User: How can a small helical binder cover a patch of exposed hydrophobic side chains while also accommodating the arginines and aspartates around it? That is the problem at this site on a PAS domain-containing protein from Tistlia consotensis.

The target sequence is: MPPFDSKPLPPDRQPPGAGEAVRSDSEPEWLDRLGVEQPTLRRLGGYWQRLRAGRAMPRRDELEPWAIPDLLPHLWIWRVQAEPPTFFLRLAGGRINRLLGDWRRGSELGEVVPAHAQAPLRARYGRVAFGPAVLRARGYALLGREYGVRVRAERLLLPLGGGADAAEDILGITWYEDLPRRGATDIPDGGDESVLALDTLDSLSVIGDGPSRVVARS

The starting 68-residue minibinder is: MKDFFKKFKKKSEKEQEETLEDIIEFIEELAGDSKDELLDILAEGASDNDFLKAYLKKLIKKLKKKRK

Folding the sequences together gives this model.
Amino acid sequence: MPPFDSKPLPPDRQPPGAGEAVRSDSEPEWLDRLGVEQPTLRRLGGYWQRLRAGRAMPRRDELEPWAIPDLLPHLWIWRVQAEPPTFFLRLAGGRINRLLGDWRRGSELGEVVPAHAQAPLRARYGRVAFGPAVLRARGYALLGREYGVRVRAERLLLPLGGGADAAEDILGITWYEDLPRRGATDIPDGGDESVLALDTLDSLSVIGDGPSRVVARS
Amino acid sequence: MKDFFKKFKKKSEKEQEETLEDIIEFIEELAGDSKDELLDILAEGASDNDFLKAYLKKLIKKLKKKRK
């Protein structure tokens, strides 16, 4: 257990041989059940799935930024405090920082998020951290609303742990679409949210599949 | 790591700086006790490229100065 020498790196953050044998199955099926559409978000979900390696969630210190360098500008991480339930900004990637302004490391959510968004965001983060669960959300981003800019975004939120099944951090990624829908008047108020409990991620089907044929997952 | 540096070399200088800045900031904020190990892994991946080594040194120094 102590990883203190040049122990063999995890035999490839990619499963040994699994990628070459069944490379078309590199994305976990739960990404489809969650409804994740943006490729960059699917890449993060797949990476997170490989890191957890059968556990409920990976640890924060297992993340390797050079494995996902193109994702880093779009990532953000909140540290989770369970008692009382609170969230502190740990990191935001370069693009997120440019859009968020003065969000500083260590800021509590209520210090930086506009008041009207705080309760819904705390509820969302709580579902990810204390379910624990993976969560996908799509809709207009609050970022531009108070400044007259509406930007459509898709978000994926993934829990990170310290070795038990309790989340210590929320790893998130936001992809902003370049163009608001022109002429659209019926865009939901960012209300498209889907959630999967962690203990359902390795299921073949969301609904009622017979358990006896699941083995072929790999 | 080889795939990272292969793609990295095709980026513009501005993109290269931004990429390394994100990586180092990620390591500094999130690695905790693993920070030195992750930086060693990154340096090992850059060991065949003096240009990348110089960029890493410069960016680490810049980020430490900026954080203060």
């Amino acid at each position: 257990m102590p990883p203190f020498d040049s122990k063999p790196l995890p035999p490839d953050r990619q499963p040994p041989g699994a990628g070459e044998a069944v490379r078309s199955d590199s994305e976990p099926e739960w990404l489809d059940r969650l409804g994740v559409e943006q490729p960059t978000l699917r890449r993060l979900g797949g990476y997170w799935q490989r890191l957890r390696a059968g556990r409920a969630m990976p640890r924060r210190d297992e993340l390797e930024p050079w494995a996902i360098p193109d994702l880093l500008p779009h990532l953000w991480i909140w540290r989770v405090q369970a008692e009382p339930p609170t969230f502190f900004l740990r990191l935001a990637g370069g693009r997120i920082n440019r859009l968020l302004g003065d969000w500083r490391r260590g800021s509590e959510l209520g210090e930086v998020v506009p008041a009207h968004a705080q309760a819904p965001l705390r509820a969302r983060y709580g579902r990810v951290a204390f379910g624990p669960a993976v969560l996908r959300a799509r809709g207009y981003a609050l970022l531009g609303r108070e400044y007259g800019v509406r930007v459509r975004a898709e978000r994926l939120l993934l829990p990170l742990g310290g070795g038990a099944d309790a989340a210590e951090d929320i790893l998130g990624i936001t992809w902003y679409e370049d163009l608001p829908r022109r002429g659209a008047t019926d865009i939901p108020d960012g209300g498209d949210e889907s959630v999967l409990a962690l203990d359902t991620l390795d299921s073949l089907s969301v609904i009622g599949d017979g358990p006896s044929r699941v083995v072929a997952r790999s | 790591m080889k795939d990272f540096f292969k793609k990295f070399k095709k980026k513009s200088e501005k993109e290269q700086e931004e990429t390394l800045e994100d990586i180092i900031e990620f390591i500094e904020e999130l690695a905790g006790d693993s920070k030195d190990e992750l930086l060693d892994i990154l340096a090992e991946g850059a060991s065949d490229n003096d240009f990348l080594k110089a960029y890493l040194k410069k960016l680490i120094k810049k980020l430490k100065k900026k954080r203060k």

Reply: All structures and binding outcomes here come from computation, not measurement. The target offers a nonpolar surface of Pro65, Trp66, Pro69, Leu72, Leu75, Ile77 and Leu91, with charged residues including Arg60, Asp70, Arg90 and Arg105. The binder meets it mainly with helix 2, joined by parts of helices 1 and 3. Each candidate carries mutations in the binder and is compared with the reference, the best design so far.

User: What does Phe26Leu do?

Reply: It is predicted to bind more weakly. In helix 2, Phe26 lies against the target's Pro65, Leu72, Leu75 and Leu91. With leucine, the binder has no reliable placement, so the new contacts are unknown. A smaller side chain probably cannot span that surface as the ring does.

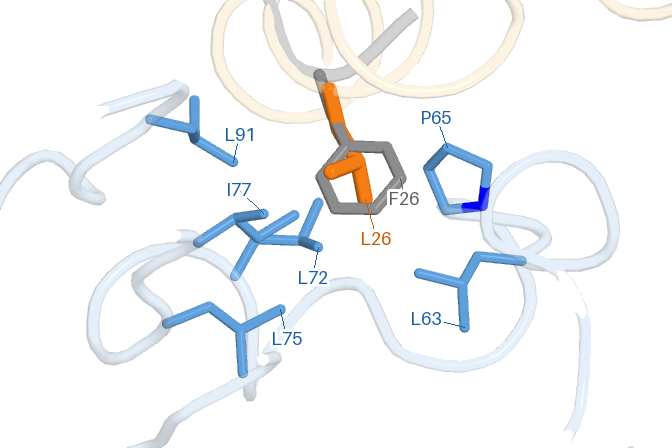
Phe26Leu near the target's Pro65, Leu72, Leu75 and Leu91, with the old side chain gray, the new one orange and target residues blue. The close-ups each come from a single predicted structure, whose polar contacts are dashed; the text goes by what most predictions agree on, which may be fewer bonds.

User: And Leu30Glu, one turn along?

Reply: This candidate is inferior by the score. Leu30 touches the target's Arg60 and Ile77, and its backbone hydrogen-bonds to Arg60. Glutamate might seem a natural partner for arginine, but the binding mode becomes uncertain. Burying a charge beside Ile77 may cost more than pairing would return.

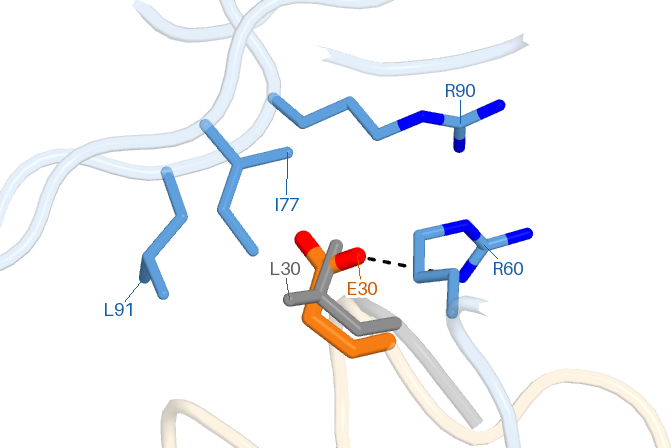
Leu30Glu with the target's Arg60 and Ile77.

User: What about Glu13Asn?

Reply: The score is essentially unchanged. Neither side chain, early in helix 2, keeps a contact with the target, so this charge appears dispensable.

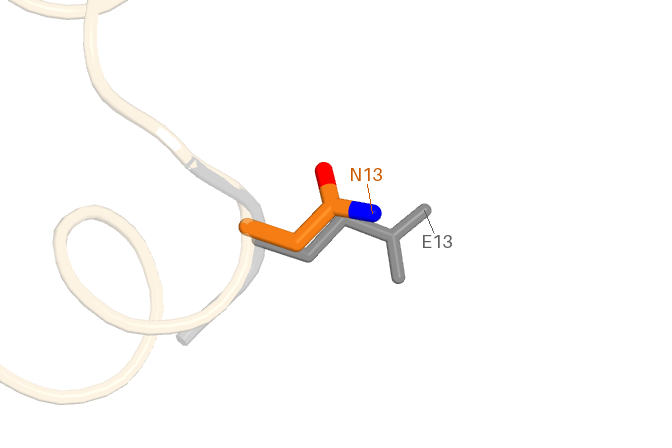
Glu13Asn, with no target residue close enough to draw.

User: How does Phe4Gln fare?

Reply: Weaker binding is predicted. From helix 1, Phe4 rests on the target's Trp66 and Pro69, whose rings suit an aromatic neighbor. The glutamine candidate cannot be placed with confidence, plausibly because a flexible polar amide covers those rings poorly.

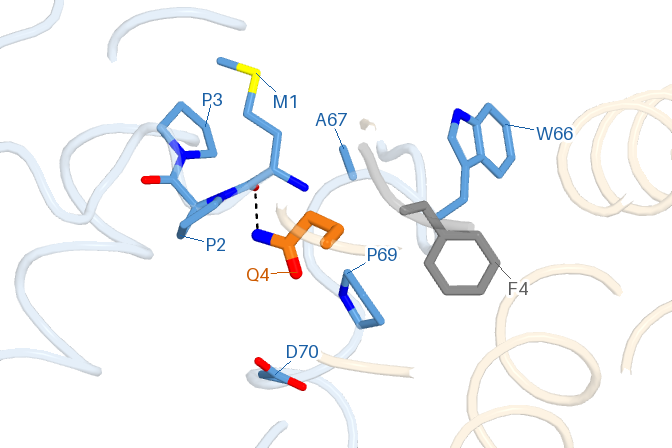
Phe4Gln beside the target's Trp66 and Pro69.

User: What happens with Phe26Ile + Ile27Val?

Reply: The pair is inferior by the score. Phe26 loses its ring, while Ile27, which touches the target's Pro65 and Trp66, loses a carbon. No dependable complex emerges. Reduced nonpolar bulk is a likely cause, consistent with Phe26Leu, but the two effects cannot be separated.

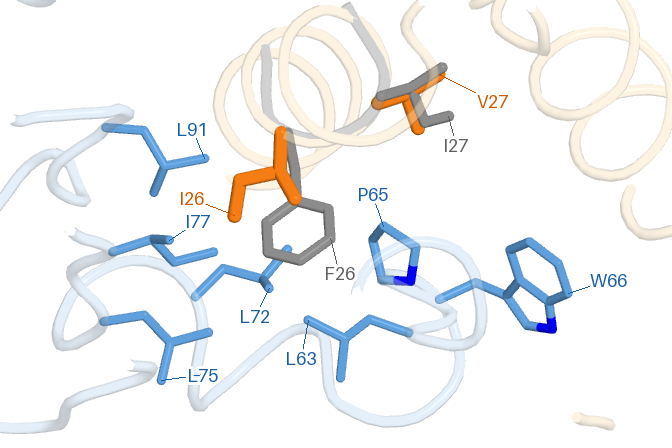
Phe26Ile + Ile27Val near the target's Pro65, Trp66, Leu72 and Leu91.

User: And Lys11His, in the loop before helix 2?

Reply: Predicted binding stays about level. Lys11 only grazes the target's Asp70, and histidine makes no lasting contact. Elsewhere, the binder's Glu29 gains a salt bridge to Arg90, while Leu30 loses its hydrogen bond and Leu42 leaves the target's Trp66. The starting design remains the reference.

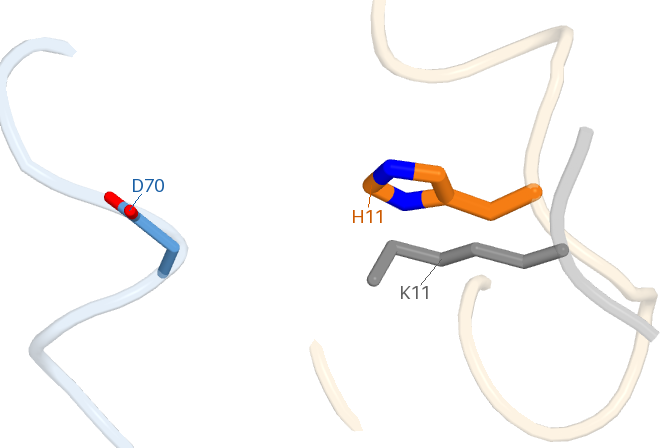
Lys11His near the target's Asp70.

User: What does Ile23Leu change?

Reply: It is predicted to bind far more tightly and becomes the reference. Both isomers, in helix 2, touch the target's Pro65, Trp66 and Leu72. The differences lie around them: the binder's Phe26 now also reaches Ala92 and Gly93, and Glu29 forms a salt bridge with Arg90. Meanwhile Ile27 loses Pro65, Ile41 loses Trp66, and Leu30 gives up its hydrogen bond.

Leucine branches farther from the backbone and favors helices more than isoleucine, which may let the helix seat better. The contacts alone do not explain so large a gain.

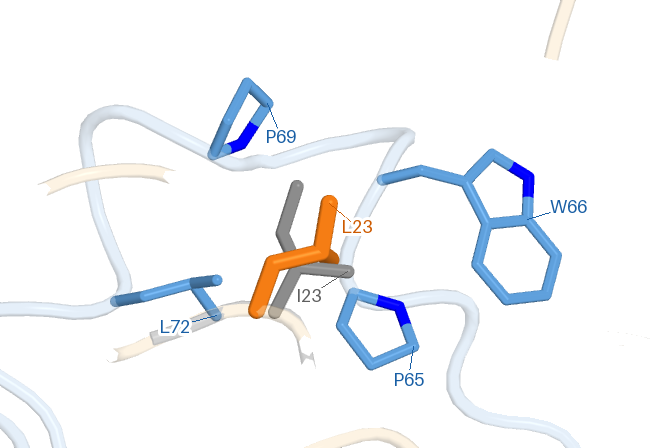
Ile23Leu among the target's Pro65, Trp66 and Leu72.

User: With Leu23 in place, what about Phe26Tyr + Glu29Gln?

Reply: This is far inferior by the score. In the reference, Phe26 occupies a largely nonpolar hollow, and Glu29 touches the target's Leu91 while forming salt bridges with Arg90 and Arg105. The candidate has no trustworthy placement. Tyrosine's hydroxyl may fit the hollow badly, and neutral glutamine cannot form salt bridges; either or both could be responsible.

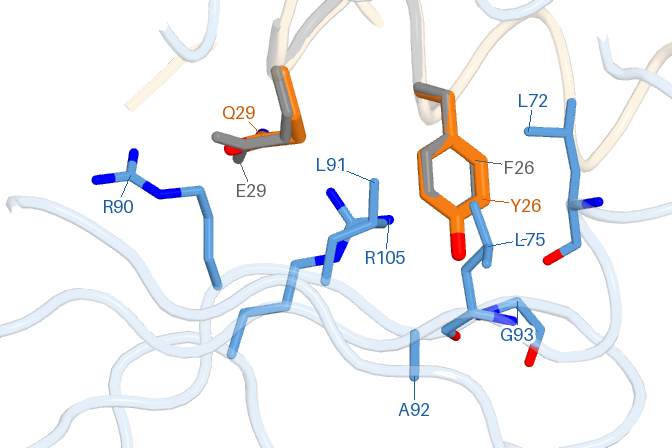
Phe26Tyr + Glu29Gln laid onto the earlier design's pose, near the target's Leu72, Arg90, Leu91 and Arg105.

User: How about Glu25Trp?

Reply: It scores about the same, so the reference stays. Glu25, in helix 2, forms a salt bridge with the target's Arg105, whereas tryptophan lies against Arg105 and Leu91. The binder's Phe26 also gains Ile77, Leu30 gains Pro65, and the Glu29 backbone hydrogen-bonds to Arg60. The added contacts may simply offset the lost ion pair.

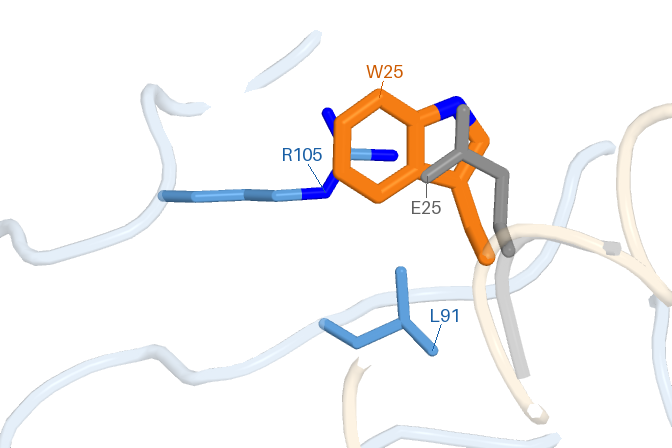
Glu25Trp with the target's Leu91 and Arg105.

User: What comes of Lys14Glu + Asp22Asn?

Reply: Tighter binding is predicted, and both mutations join the reference. Both lie in helix 2, where position 14 has no stable target contact either way. Asn22 keeps aspartate's contact with the target's Leu72 and its hydrogen bond to the Gly94 backbone, but trades Gly93 for Pro73. The binder's Glu18 newly touches Pro73 and forms a salt bridge with Arg95. A neutral amide may be easier to bury here, though neither mutation can be credited alone.

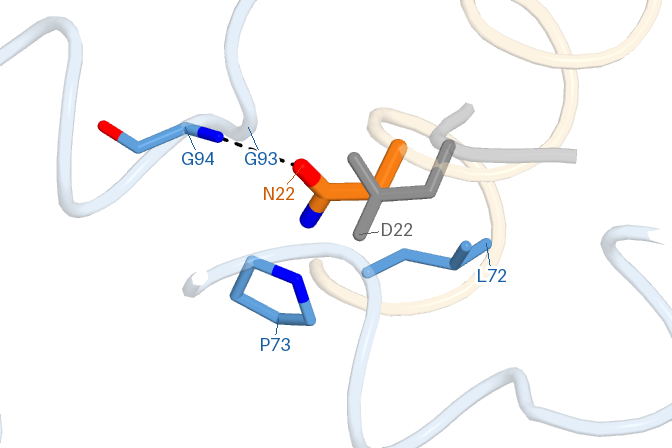
Asp22Asn with the target's Leu72, Pro73, Gly93 and Gly94.

User: What does Phe26Leu do in this background?

Reply: The candidate is predicted to bind much more weakly. Here Phe26 touches the target's Pro65, Leu72, Leu75, Leu91, Ala92 and Gly93, and with leucine the placement is again uncertain. Hydrophobicity alone seems insufficient without the ring's size and shape.

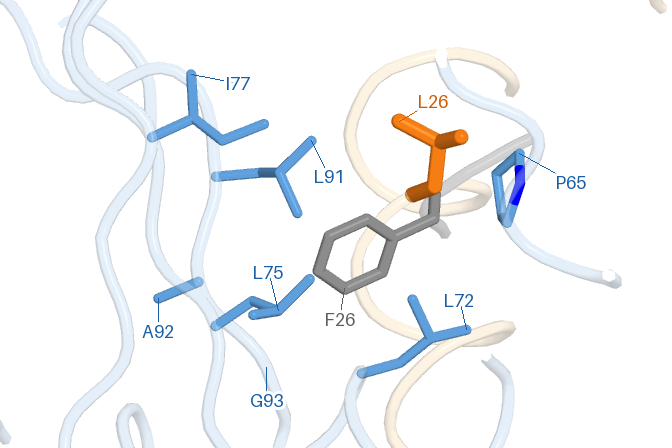
Phe26Leu laid onto the earlier design's pose, among the target's Pro65, Leu72, Leu75 and Leu91.

User: And Arg67Phe, near the binder's C terminus?

Reply: By the score, it is inferior. Arg67, in helix 4, has no regular partner on the target, while phenylalanine reaches the target's Arg105. The contacts do not account for the decline, but they show that an extra one need not help.

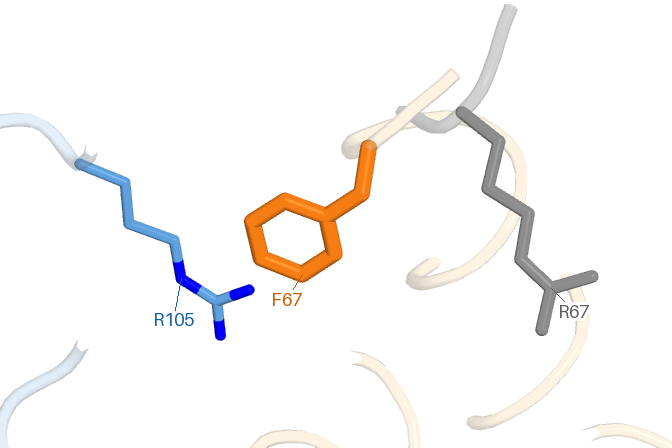
Arg67Phe beside the target's Arg105.

User: What about Ala31Lys?

Reply: Predicted binding hardly moves, and the mutation is not kept. Ala31, in helix 2, makes no persistent contact. Lysine hydrogen-bonds to the backbone of the target's Asp61 and Leu63 and touches Trp66, but the binder's Glu18 loses its salt bridge with Arg95. Gains and losses may cancel.

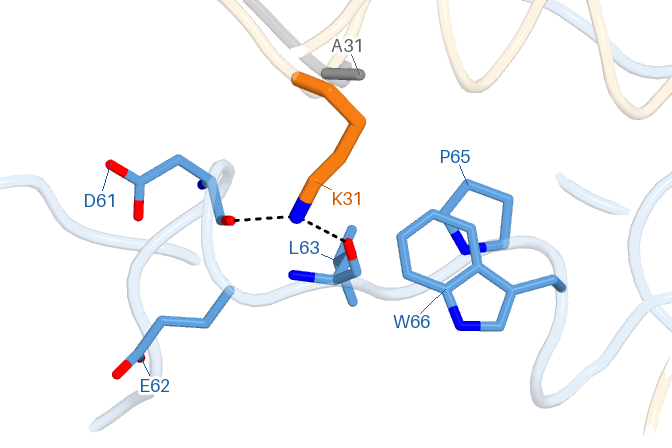
Ala31Lys near the target's Asp61, Leu63 and Trp66.

User: How does Leu52Ile turn out?

Reply: It is superior by the score and becomes the reference. Neither side chain at this helix 4 position holds a contact with the target, so the interface offers no explanation. An effect on the binder's own packing is possible.

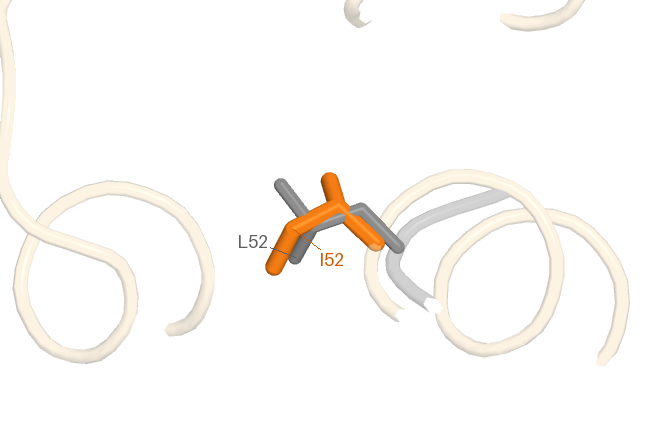
Leu52Ile with the old binder laid onto the new pose and no target residue close enough to draw.

User: And Ala31Lys with Ile52 present?

Reply: Again the score is about even, and alanine stays. Lysine makes the same backbone hydrogen bonds to the target's Asp61 and Leu63 and touches Trp66, where alanine has no partner. The binder's Glu18 now loses both Pro73 and Arg95, suggesting a similar trade.

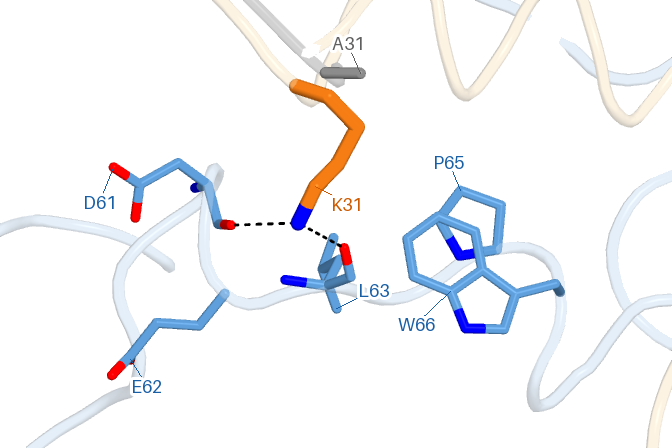
Ala31Lys with the target's Asp61, Leu63 and Trp66.

User: Which design is best overall?

Reply: The one carrying Lys14Glu + Asp22Asn + Ile23Leu + Leu52Ile. It is predicted to bind far more tightly than the starting design, with a confidently modelled interface.

Its sequence is: MKDFFKKFKKKSEEEQEETLENLIEFIEELAGDSKDELLDILAEGASDNDFIKAYLKKLIKKLKKKRK

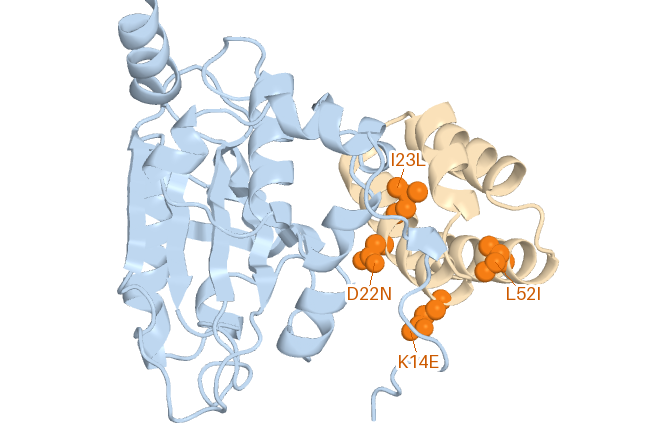
The final complex, with the target pale blue, the binder pale orange and the side chains that differ from the start as orange spheres.

User: What does this target want from a binder?

Reply: The predictions favor a closely fitted nonpolar center. That means phenylalanine at binder position 26 against the target's Pro65, Leu72, Leu75 and Leu91, and leucine rather than isoleucine at 23 against Pro65, Trp66 and Leu72. Phe4 covers Trp66 and Pro69, and Leu30 covers Ile77. The binder's Met1, Ile27 and Leu38 also surround Trp66.

Around that center, the best model pairs the binder's Glu29 with Arg90 and Arg105, Glu25 with Arg105, Glu18 with Arg95 and Lys11 with Asp70, while Asn22 hydrogen-bonds to the Gly94 backbone. Their individual value is less certain, and positions 11, 25 and 31 tolerate the substitutions tried. Away from the interface, isoleucine is favored at 52.

The predictions argue against shrinking Phe26, placing polar side chains at 4 or 30, combining Tyr26 with Gln29, or putting phenylalanine at 67. They favor a good fit at the center over additional contacts at the edge.